# Nanobody variants against a thioesterase-like β-sheet

An exposed β-sheet poses an awkward chemical problem: a binder has to cover scattered nonpolar groups while finding partners for the polar ones it removes from water. The target here was a fluoroacetyl-CoA-specific thioesterase-like domain-containing protein from Chloroflexota, and the site consisted mostly of strands, with many threonines among charged and hydrophobic side chains.

Target sequence: MPEITTGLTATRHLVVEGAALYSPTGQSEHSVLSSPAMIMEMEQASVDAVRDQLSDGETTVGFHVDVKHIAPAPAGKQVVTTATLIEITGKKLKFQVDTHCGDVLVGTGFHRRAIIRL

Starting nanobody (VHH): EVQLVESGGGVVQPGGSLRLSCAASGFTLSYFAMYWYRQAAGIERELIAAINVDGRTNYVDSVKGRFTISRDNSENTMYLQMNSLRAEDTGLYYCARPGVTPGSSIGDSGLIWGQGTLVTVSS

The two are predicted to dock like this:
Amino acid sequence: MPEITTGLTATRHLVVEGAALYSPTGQSEHSVLSSPAMIMEMEQASVDAVRDQLSDGETTVGFHVDVKHIAPAPAGKQVVTTATLIEITGKKLKFQVDTHCGDVLVGTGFHRRAIIRL
Amino acid sequence: EVQLVESGGGVVQPGGSLRLSCAASGFTLSYFAMYWYRQAAGIERELIAAINVDGRTNYVDSVKGRFTISRDNSENTMYLQMNSLRAEDTGLYYCARPGVTPGSSIGDSGLIWGQGTLVTVSS
């Protein structure tokens, strides 16, 4: 039976548009990927990375976000977000999370989730 | 073209040391989290060490205190220093980085891999 092991990885793709936009000036032509949208992609990638190894009746809930948003991703570009499970302590999972736009690092850090039973 | 090339594997006695290298080309290594995985015969690849963009490291319990991940950004190369080697450390060692190609399938591993370098620990 497959188990959750460190090294599990998932990748998500997002076009920077619609609800993912934020304009620091209020002008639409200055819109970029918002920090909340980037963090949502990081959370969802972390969920995706372990989904197939969870038992029936199990899910994960996030309890820690420690990320930096360090470069803009302009409206209309695609960003790629990757989560890799780097540490397991009991029911607690630590993910390395990164978002890139091409070769540009847009954001990076850690996200922690806990396995719970429904 | 993004490439990762591992080197430094070989045959070593228990208790010995090896230093693995992962030479990166086609991208700037300092912009990516980087990983070492290993694969023993008949087992799926498993993560053993990680280093993030800020230089923070993580290790699985079986290698903590014996292995050190590091990188040299001026040489675009990551390293794995392996000390106090044991028979259980025998396997293929791969370096990896996140894939960032637009249009990649959801559900793939999402990592770009090297070809691997073989480490054999035997008397």

All structures and binding changes were computed rather than measured, and reflect how each variant's predicted interface was rated. Each variant was built on and compared with the incumbent, the best design up to that point. Numbering is sequential along each chain and follows no antibody scheme.

## The central strands and the His100 patch

For the binder carrying Tyr35→Phe + Asn58→Gly + Pro98→Leu, predicted association with the target was strongly disfavored relative to the starting design. Binder Tyr35 had rested on target Thr84 and hydrogen-bonded to it, Asn58 had met target Ile86 and Glu87, and Pro98 had lain against target Thr82. The edits removed a hydroxyl, an amide and a backbone-constraining ring at once. The variant could not be placed reliably on the target, and the loss could not be assigned to any one edit.

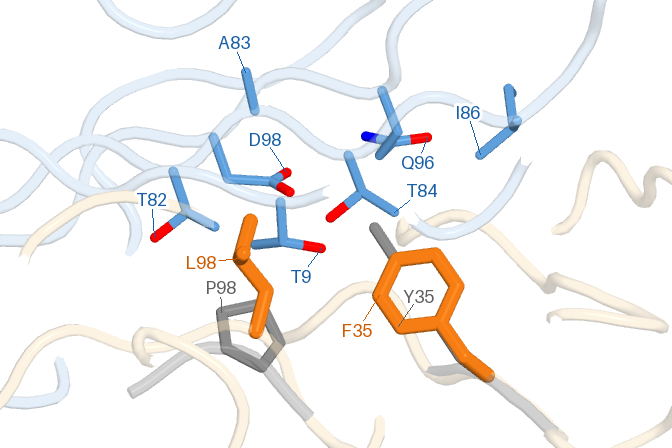
Tyr35→Phe and Pro98→Leu are overlaid on the earlier pose near target Thr82 and Thr84, with old side chains gray, new ones orange and target residues blue. Dashes in these pictures mark polar contacts in a single prediction; only those that persist from model to model count as bonds in the text.

The binder bearing Gly99→Asn outperformed the incumbent in predicted binding, and the edit was kept. Before and after, this CDR3 position only grazed target Thr11, Val80 and Thr82, so the contacts did not explain the gain. Replacing a flexible glycine may have steadied the loop.

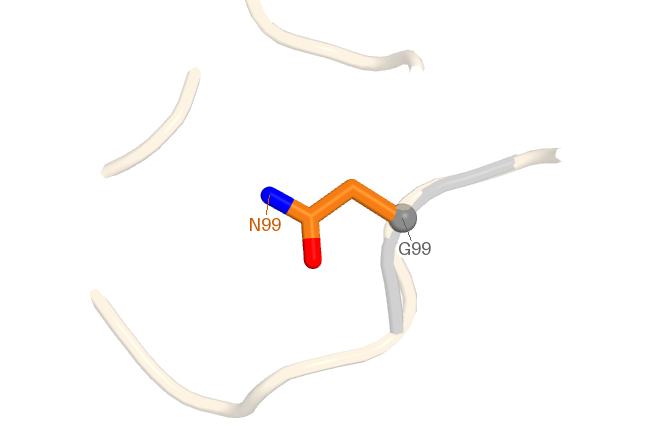
Gly99→Asn is shown with no target residue near enough to draw.

Given Phe32→Tyr + Ala33→His + Val100→Ser, modelled binding dropped sharply. Binder Tyr32 stayed on target His100 and added a hydrogen bond to Asp103. Where binder Ala33 had simply rested on target Gln96, histidine also pressed on Asp98 and bonded to Gln96, Thr108 and the Val97 backbone. Binder Ser100 still met target His100 but lost the valine's contact with Val80.

Elsewhere, binder Tyr35 gained bonds to target Thr84 and Gln96, while binder Asp54 and Asn58 lost their polar links to target Lys68 and Glu87. A bulky histidine may have displaced CDR2, or the lost nonpolar contact may have mattered. Either way, new hydrogen bonds did not ensure a better design.

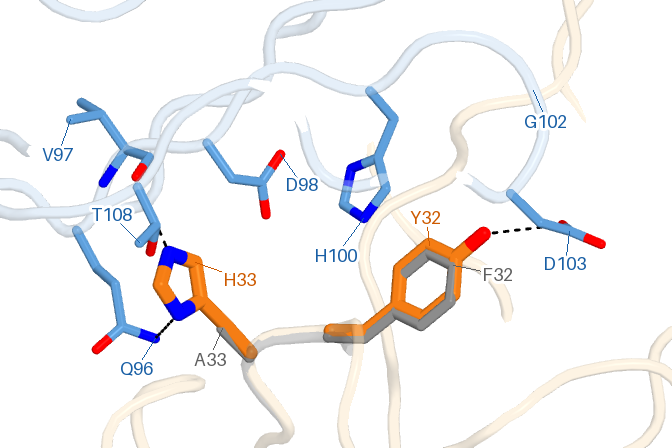
Ala33→His and Phe32→Tyr appear with target Gln96, Asp98, His100, Asp103 and Thr108.

## CDR3 and the margins of the sheet

Benchmarked against the incumbent, the Gly103→Asn + Ile106→Met + Leu111→Ile variant ranked about equally for predicted binding and was not kept. Binder position 103 exchanged a backbone hydrogen bond to target His13 for a bond to Gln78. Met106 lost the isoleucine's faint contact with target Thr11, Ile111 stayed on target Thr9, and the backbone of binder Leu47 gained bonds to target Thr6. These exchanges may have been minor or may have cancelled.

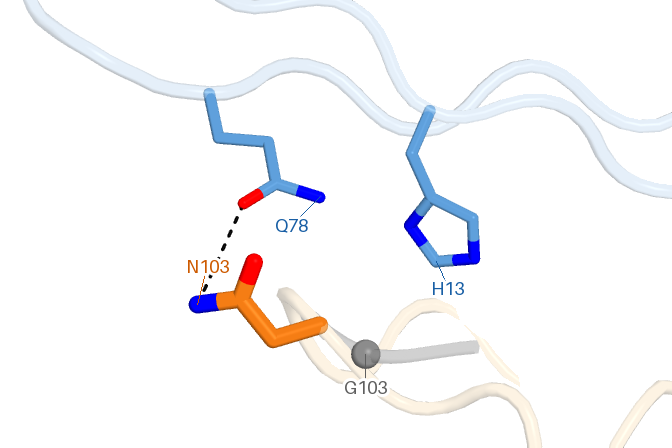
Gly103→Asn is shown beside target His13 and Gln78.

For Phe32→Tyr alone, computed binding was steady, and phenylalanine stayed. Either ring lay against target His100. The hydroxyl's bond to target Asp103 brought no evident benefit, perhaps because it only replaced bonds to water. This pointed to the edits at 33 and 100, or to the combination, as the source of the earlier large loss.

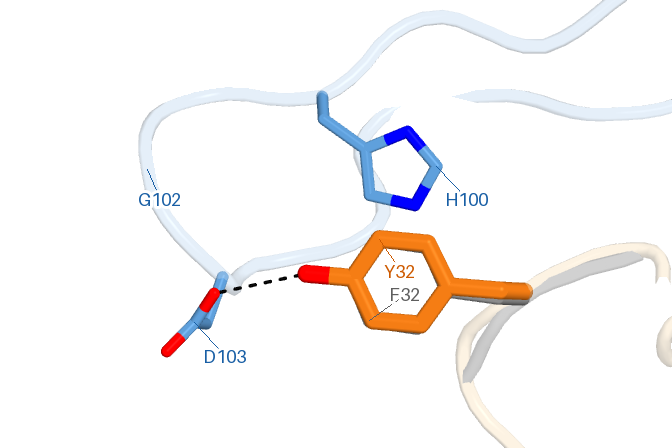
Phe32→Tyr is shown with target His100, Gly102 and Asp103.

For the binder carrying Gly110→Ala, predicted association was favored over the incumbent, and the edit was carried forward. Glycine had only skimmed target Thr9, Thr11 and Thr82, whereas alanine settled against Thr9 and Ala10. Binder Ser105 and Gly107 also formed backbone-to-backbone hydrogen bonds with target Thr11 and Thr9, respectively, and binder Asn52 bonded to target Gln96. The methyl group plausibly filled a small gap and helped align CDR3 along the target strand.

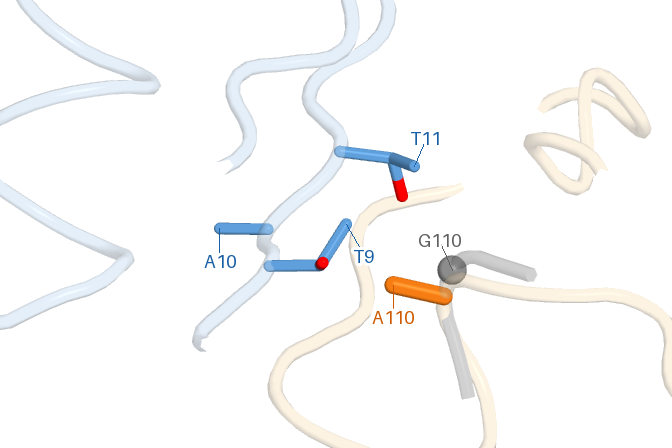
Gly110→Ala appears beside target Thr9, Ala10 and Thr11.

The binder bearing Val100→Pro underperformed the incumbent in the prediction. Valine had covered target Val80 and His100, but proline merely brushed Val80. Binder Asn52 lost its bond to target Gln96, and binder Asp54 its salt bridge to target Lys68. Proline is also nonpolar, but its ring folds back onto the backbone and probably could not reproduce valine's fit.

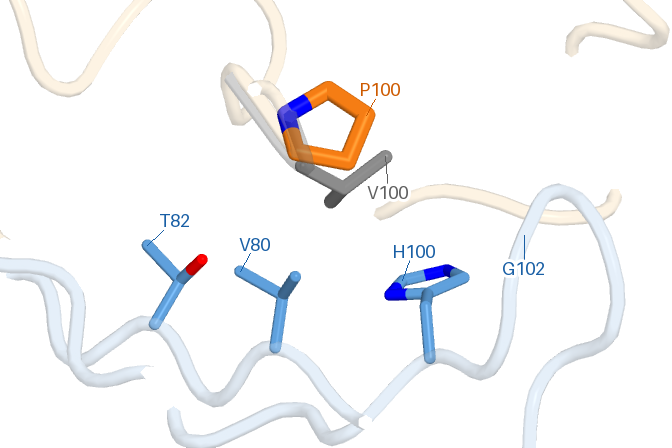
Val100→Pro is shown with target Val80, Thr82 and His100.

## The surface around Ile86, Thr9 and Thr84

With Asn58→His, modelled binding stayed level, so asparagine remained. The binder's histidine kept the contact with target Ile86 and reached Phe110, but gave up the hydrogen bond to Glu87. Added ring contact may have offset the lost polar one.

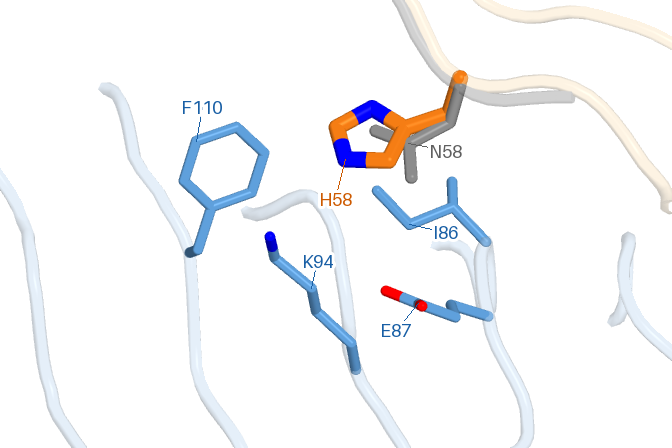
Asn58→His appears among target Ile86, Glu87, Lys94 and Phe110.

Benchmarked against the incumbent, the Leu111→Ile variant ranked equally for predicted binding and was set aside. Both isomers rested on target Thr9, suggesting that the exact branching mattered little. The backbone of binder Leu47 gained bonds to target Thr6, while binder Asn52 lost its bond to target Gln96.

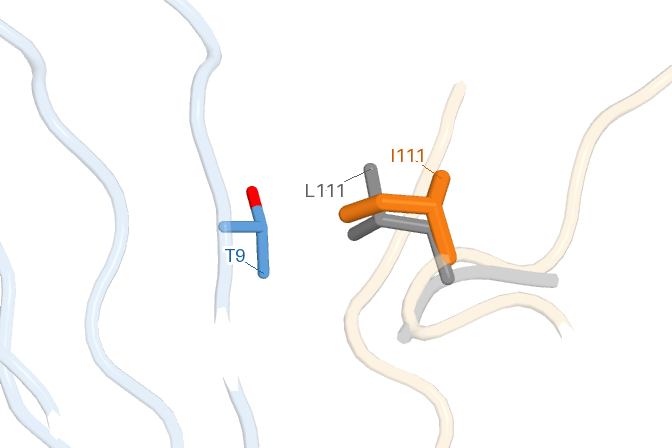
Leu111→Ile is shown next to target Thr9.

For Tyr35→Thr, predicted binding was far lower, and no dependable bound arrangement emerged. In the incumbent, binder Tyr35 lay against target Thr84 without a hydrogen bond. Threonine keeps a hydroxyl but is much shorter, so the likely loss was the ring's bulk and reach.

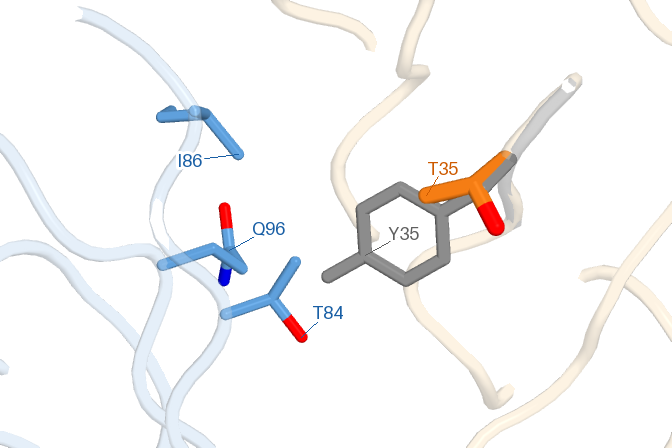
Tyr35→Thr is overlaid on the earlier pose near target Thr84, Ile86 and Gln96.

## The Asp103 loop and the outer rim

For the binder carrying Leu29→Phe + Arg56→Glu + Gly103→Arg, computed association was favored over the incumbent, and all three edits were kept. Binder position 29 had no lasting target contact in either form, and position 56 stayed on target Phe110 despite its reversed charge. The backbone hydrogen bond from binder position 103 moved from target His13 to Thr11.

In CDR1, Thr28 gained hydrogen bonds to target Asp103, and Tyr31 gained contact with target Val104. Phe29 may have reshaped that loop from within, but no variant separated the three edits.

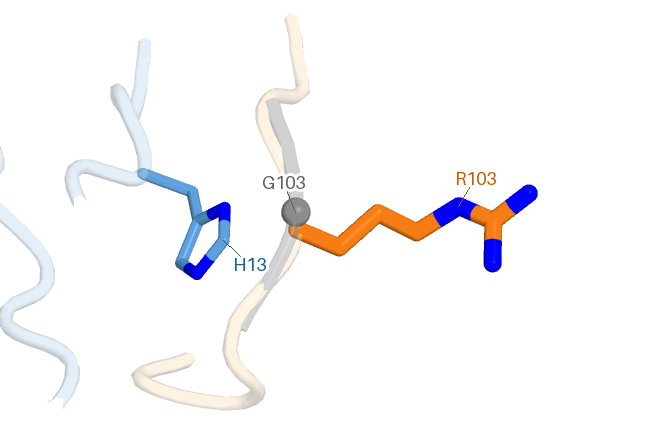
Gly103→Arg is shown with target His13.

The binder bearing Thr28→His + Asn58→Leu + Thr101→Met was predicted to underperform the incumbent by a wide margin, and its placement on the target was uncertain. Binder Thr28 had bonded to target Asp103 and binder Asn58 to target Glu87, while Thr101 had hardly reached target Val80. Disturbing both polar contacts could have been costly, though the individual effects remained unknown.

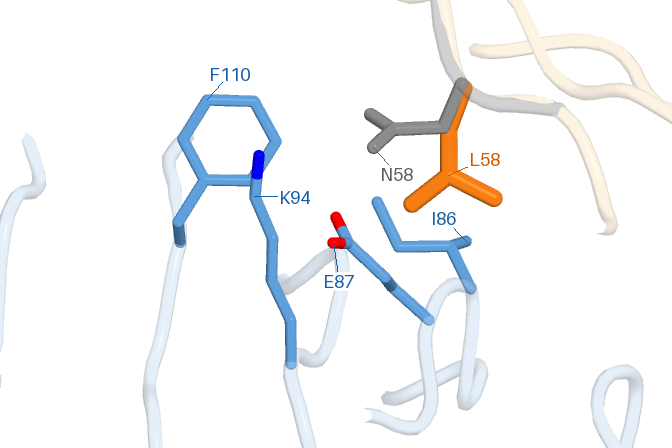
Asn58→Leu is overlaid on the earlier pose beside target Ile86, Glu87 and Phe110.

Given Tyr31→Asp, expected binding stayed level, and tyrosine was retained. The binder's aspartate preserved the backbone hydrogen bond to target His100 and the contact with Leu105. It lost contact with target Val104 but bonded to the Leu105 backbone, apparently an even trade.

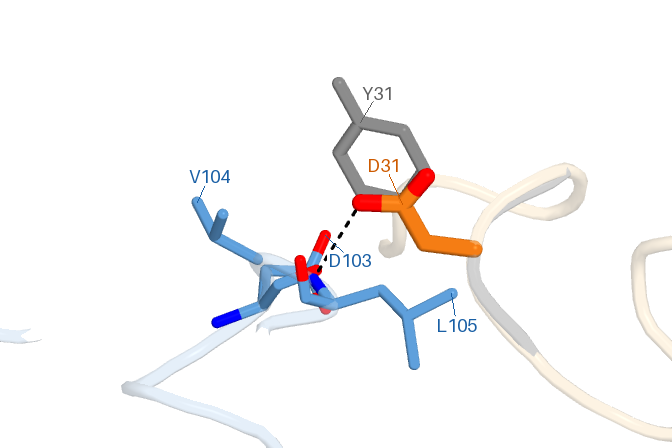
Tyr31→Asp appears with target Asp103, Val104 and Leu105.

Set against the incumbent, the Ser104→Arg variant ranked equally for modelled binding and was not adopted. Serine had bonded to the backbone of target His13. Arginine instead formed a salt bridge with target Asp48 while approaching target Arg12 and Arg51, whose positive charges may have cancelled the attraction.

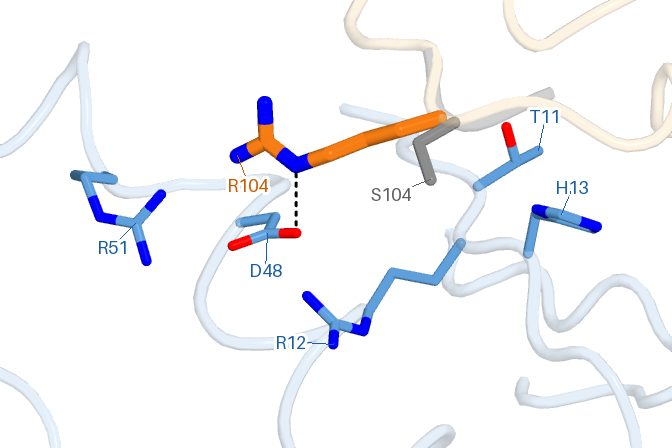
Ser104→Arg is shown among target Arg12, His13, Asp48 and Arg51.

For Thr101→Glu, predicted binding was steady, leaving the incumbent in place. Both side chains made only glancing contact with target Val80, so the new charge probably remained in water. Binder Pro102 lost its contact with target Gln78 at no apparent cost.

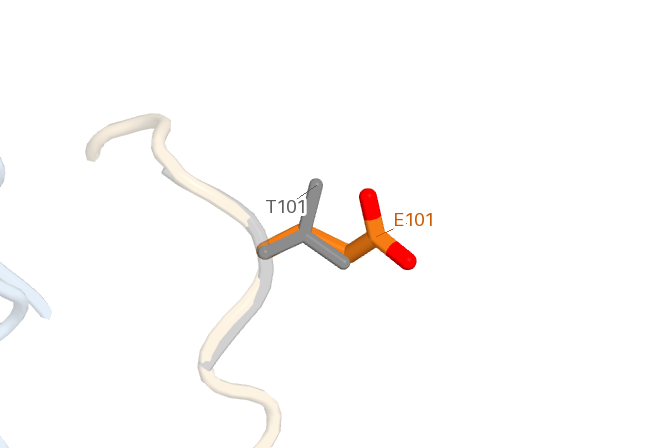
Thr101→Glu is shown without target residues, none being close enough to draw.

For the binder carrying Tyr31→Phe, computed association was on par with the incumbent, which again stayed. The backbone bond to target His100 and the contacts with Val104 and Leu105 all survived, suggesting that the hydroxyl was dispensable.

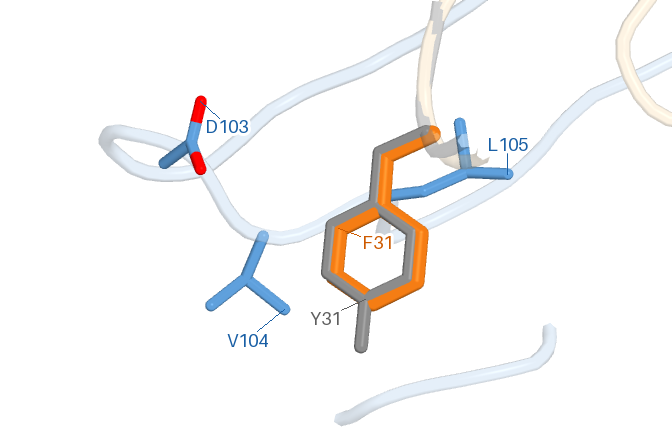
Tyr31→Phe appears beside target Asp103, Val104 and Leu105.

## CDR2 and the Thr11 strand

The binder bearing Asp54→Ala + Ser104→Asn + Ser105→Glu performed like the incumbent in the prediction and was not kept. Binder Ala54 gave up the salt bridge to target Lys68. Asn104 retained the bond to the backbone of target His13 and added one to its side chain, while Glu105 preserved the bonds to target Thr11, which came from the binder's backbone. The salt bridge was apparently either dispensable or compensated.

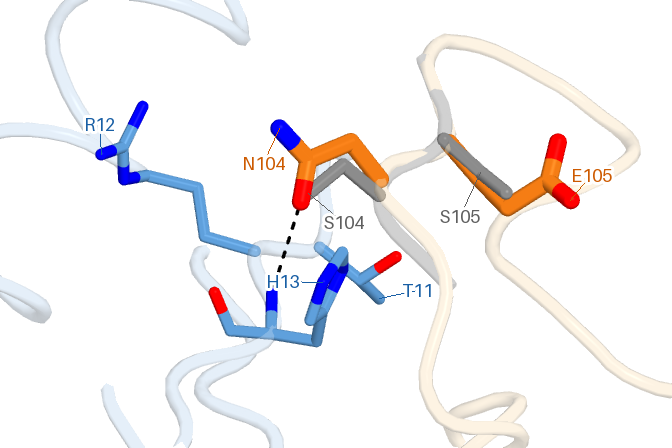
Ser105→Glu and Ser104→Asn are shown along target Thr11, Arg12 and His13.

With Ala50→Val, modelled binding stayed level, and alanine remained. Valine reached firmly onto target Ile86, which alanine had only grazed, and binder Tyr35 regained its hydrogen bond to target Thr84. However, binder Leu47 lost contact with target Ile86 and binder Val60 with target Thr6, so the extra bulk seemed only to redistribute the packing.

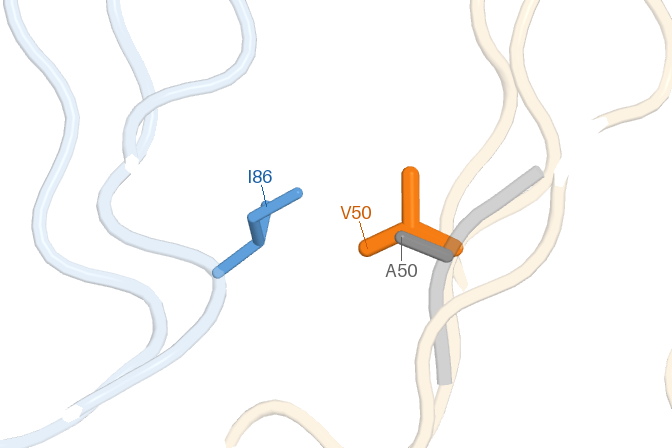
Ala50→Val is shown next to target Ile86.

## The interface as a whole

The best design carried Leu29→Phe + Arg56→Glu + Gly99→Asn + Gly103→Arg + Gly110→Ala. It ranked far above the start for predicted binding, with a confidently modelled interface.

Final sequence: EVQLVESGGGVVQPGGSLRLSCAASGFTFSYFAMYWYRQAAGIERELIAAINVDGETNYVDSVKGRFTISRDNSENTMYLQMNSLRAEDTGLYYCARPNVTPRSSIGDSALIWGQGTLVTVSS

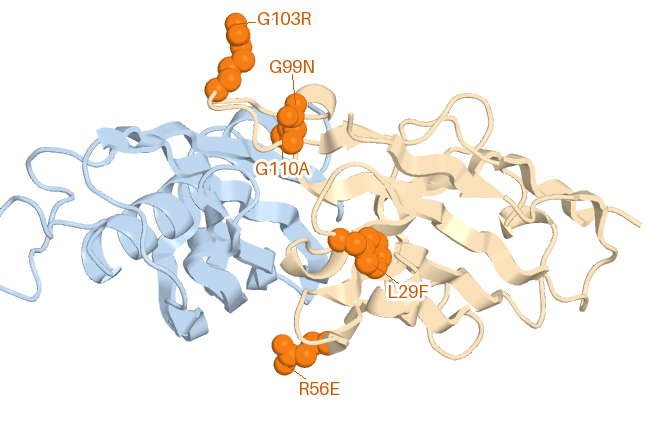
The final complex is shown with the target pale blue, the binder pale orange and side chains that differ from the start as orange spheres.

The predictions favored a binder with tyrosine at 35 over target Thr84, valine at 100 across target Val80 and His100, and alanine at 110 against target Thr9 and Ala10. They preferred asparagine to glycine at 99, in a CDR3 whose backbone paired with target Thr9 and Thr11. In the best design's CDR1, Thr28 bonded to target Asp103, a small Ala33 sat on target Gln96, and an aromatic ring at 32 met target His100. Binder positions 31, 50, 101, 104 and 111 tolerated the single edits tried, and 58 accepted histidine.

The predictions disfavored threonine at binder position 35 and proline at 100. They also disfavored combinations that put glycine or leucine at 58, or histidine at 33 with serine at 100, although those edits were never isolated. An extra side-chain hydrogen bond or salt bridge was not enough to raise predicted binding; close packing and backbone pairing appeared to suit this sheet better.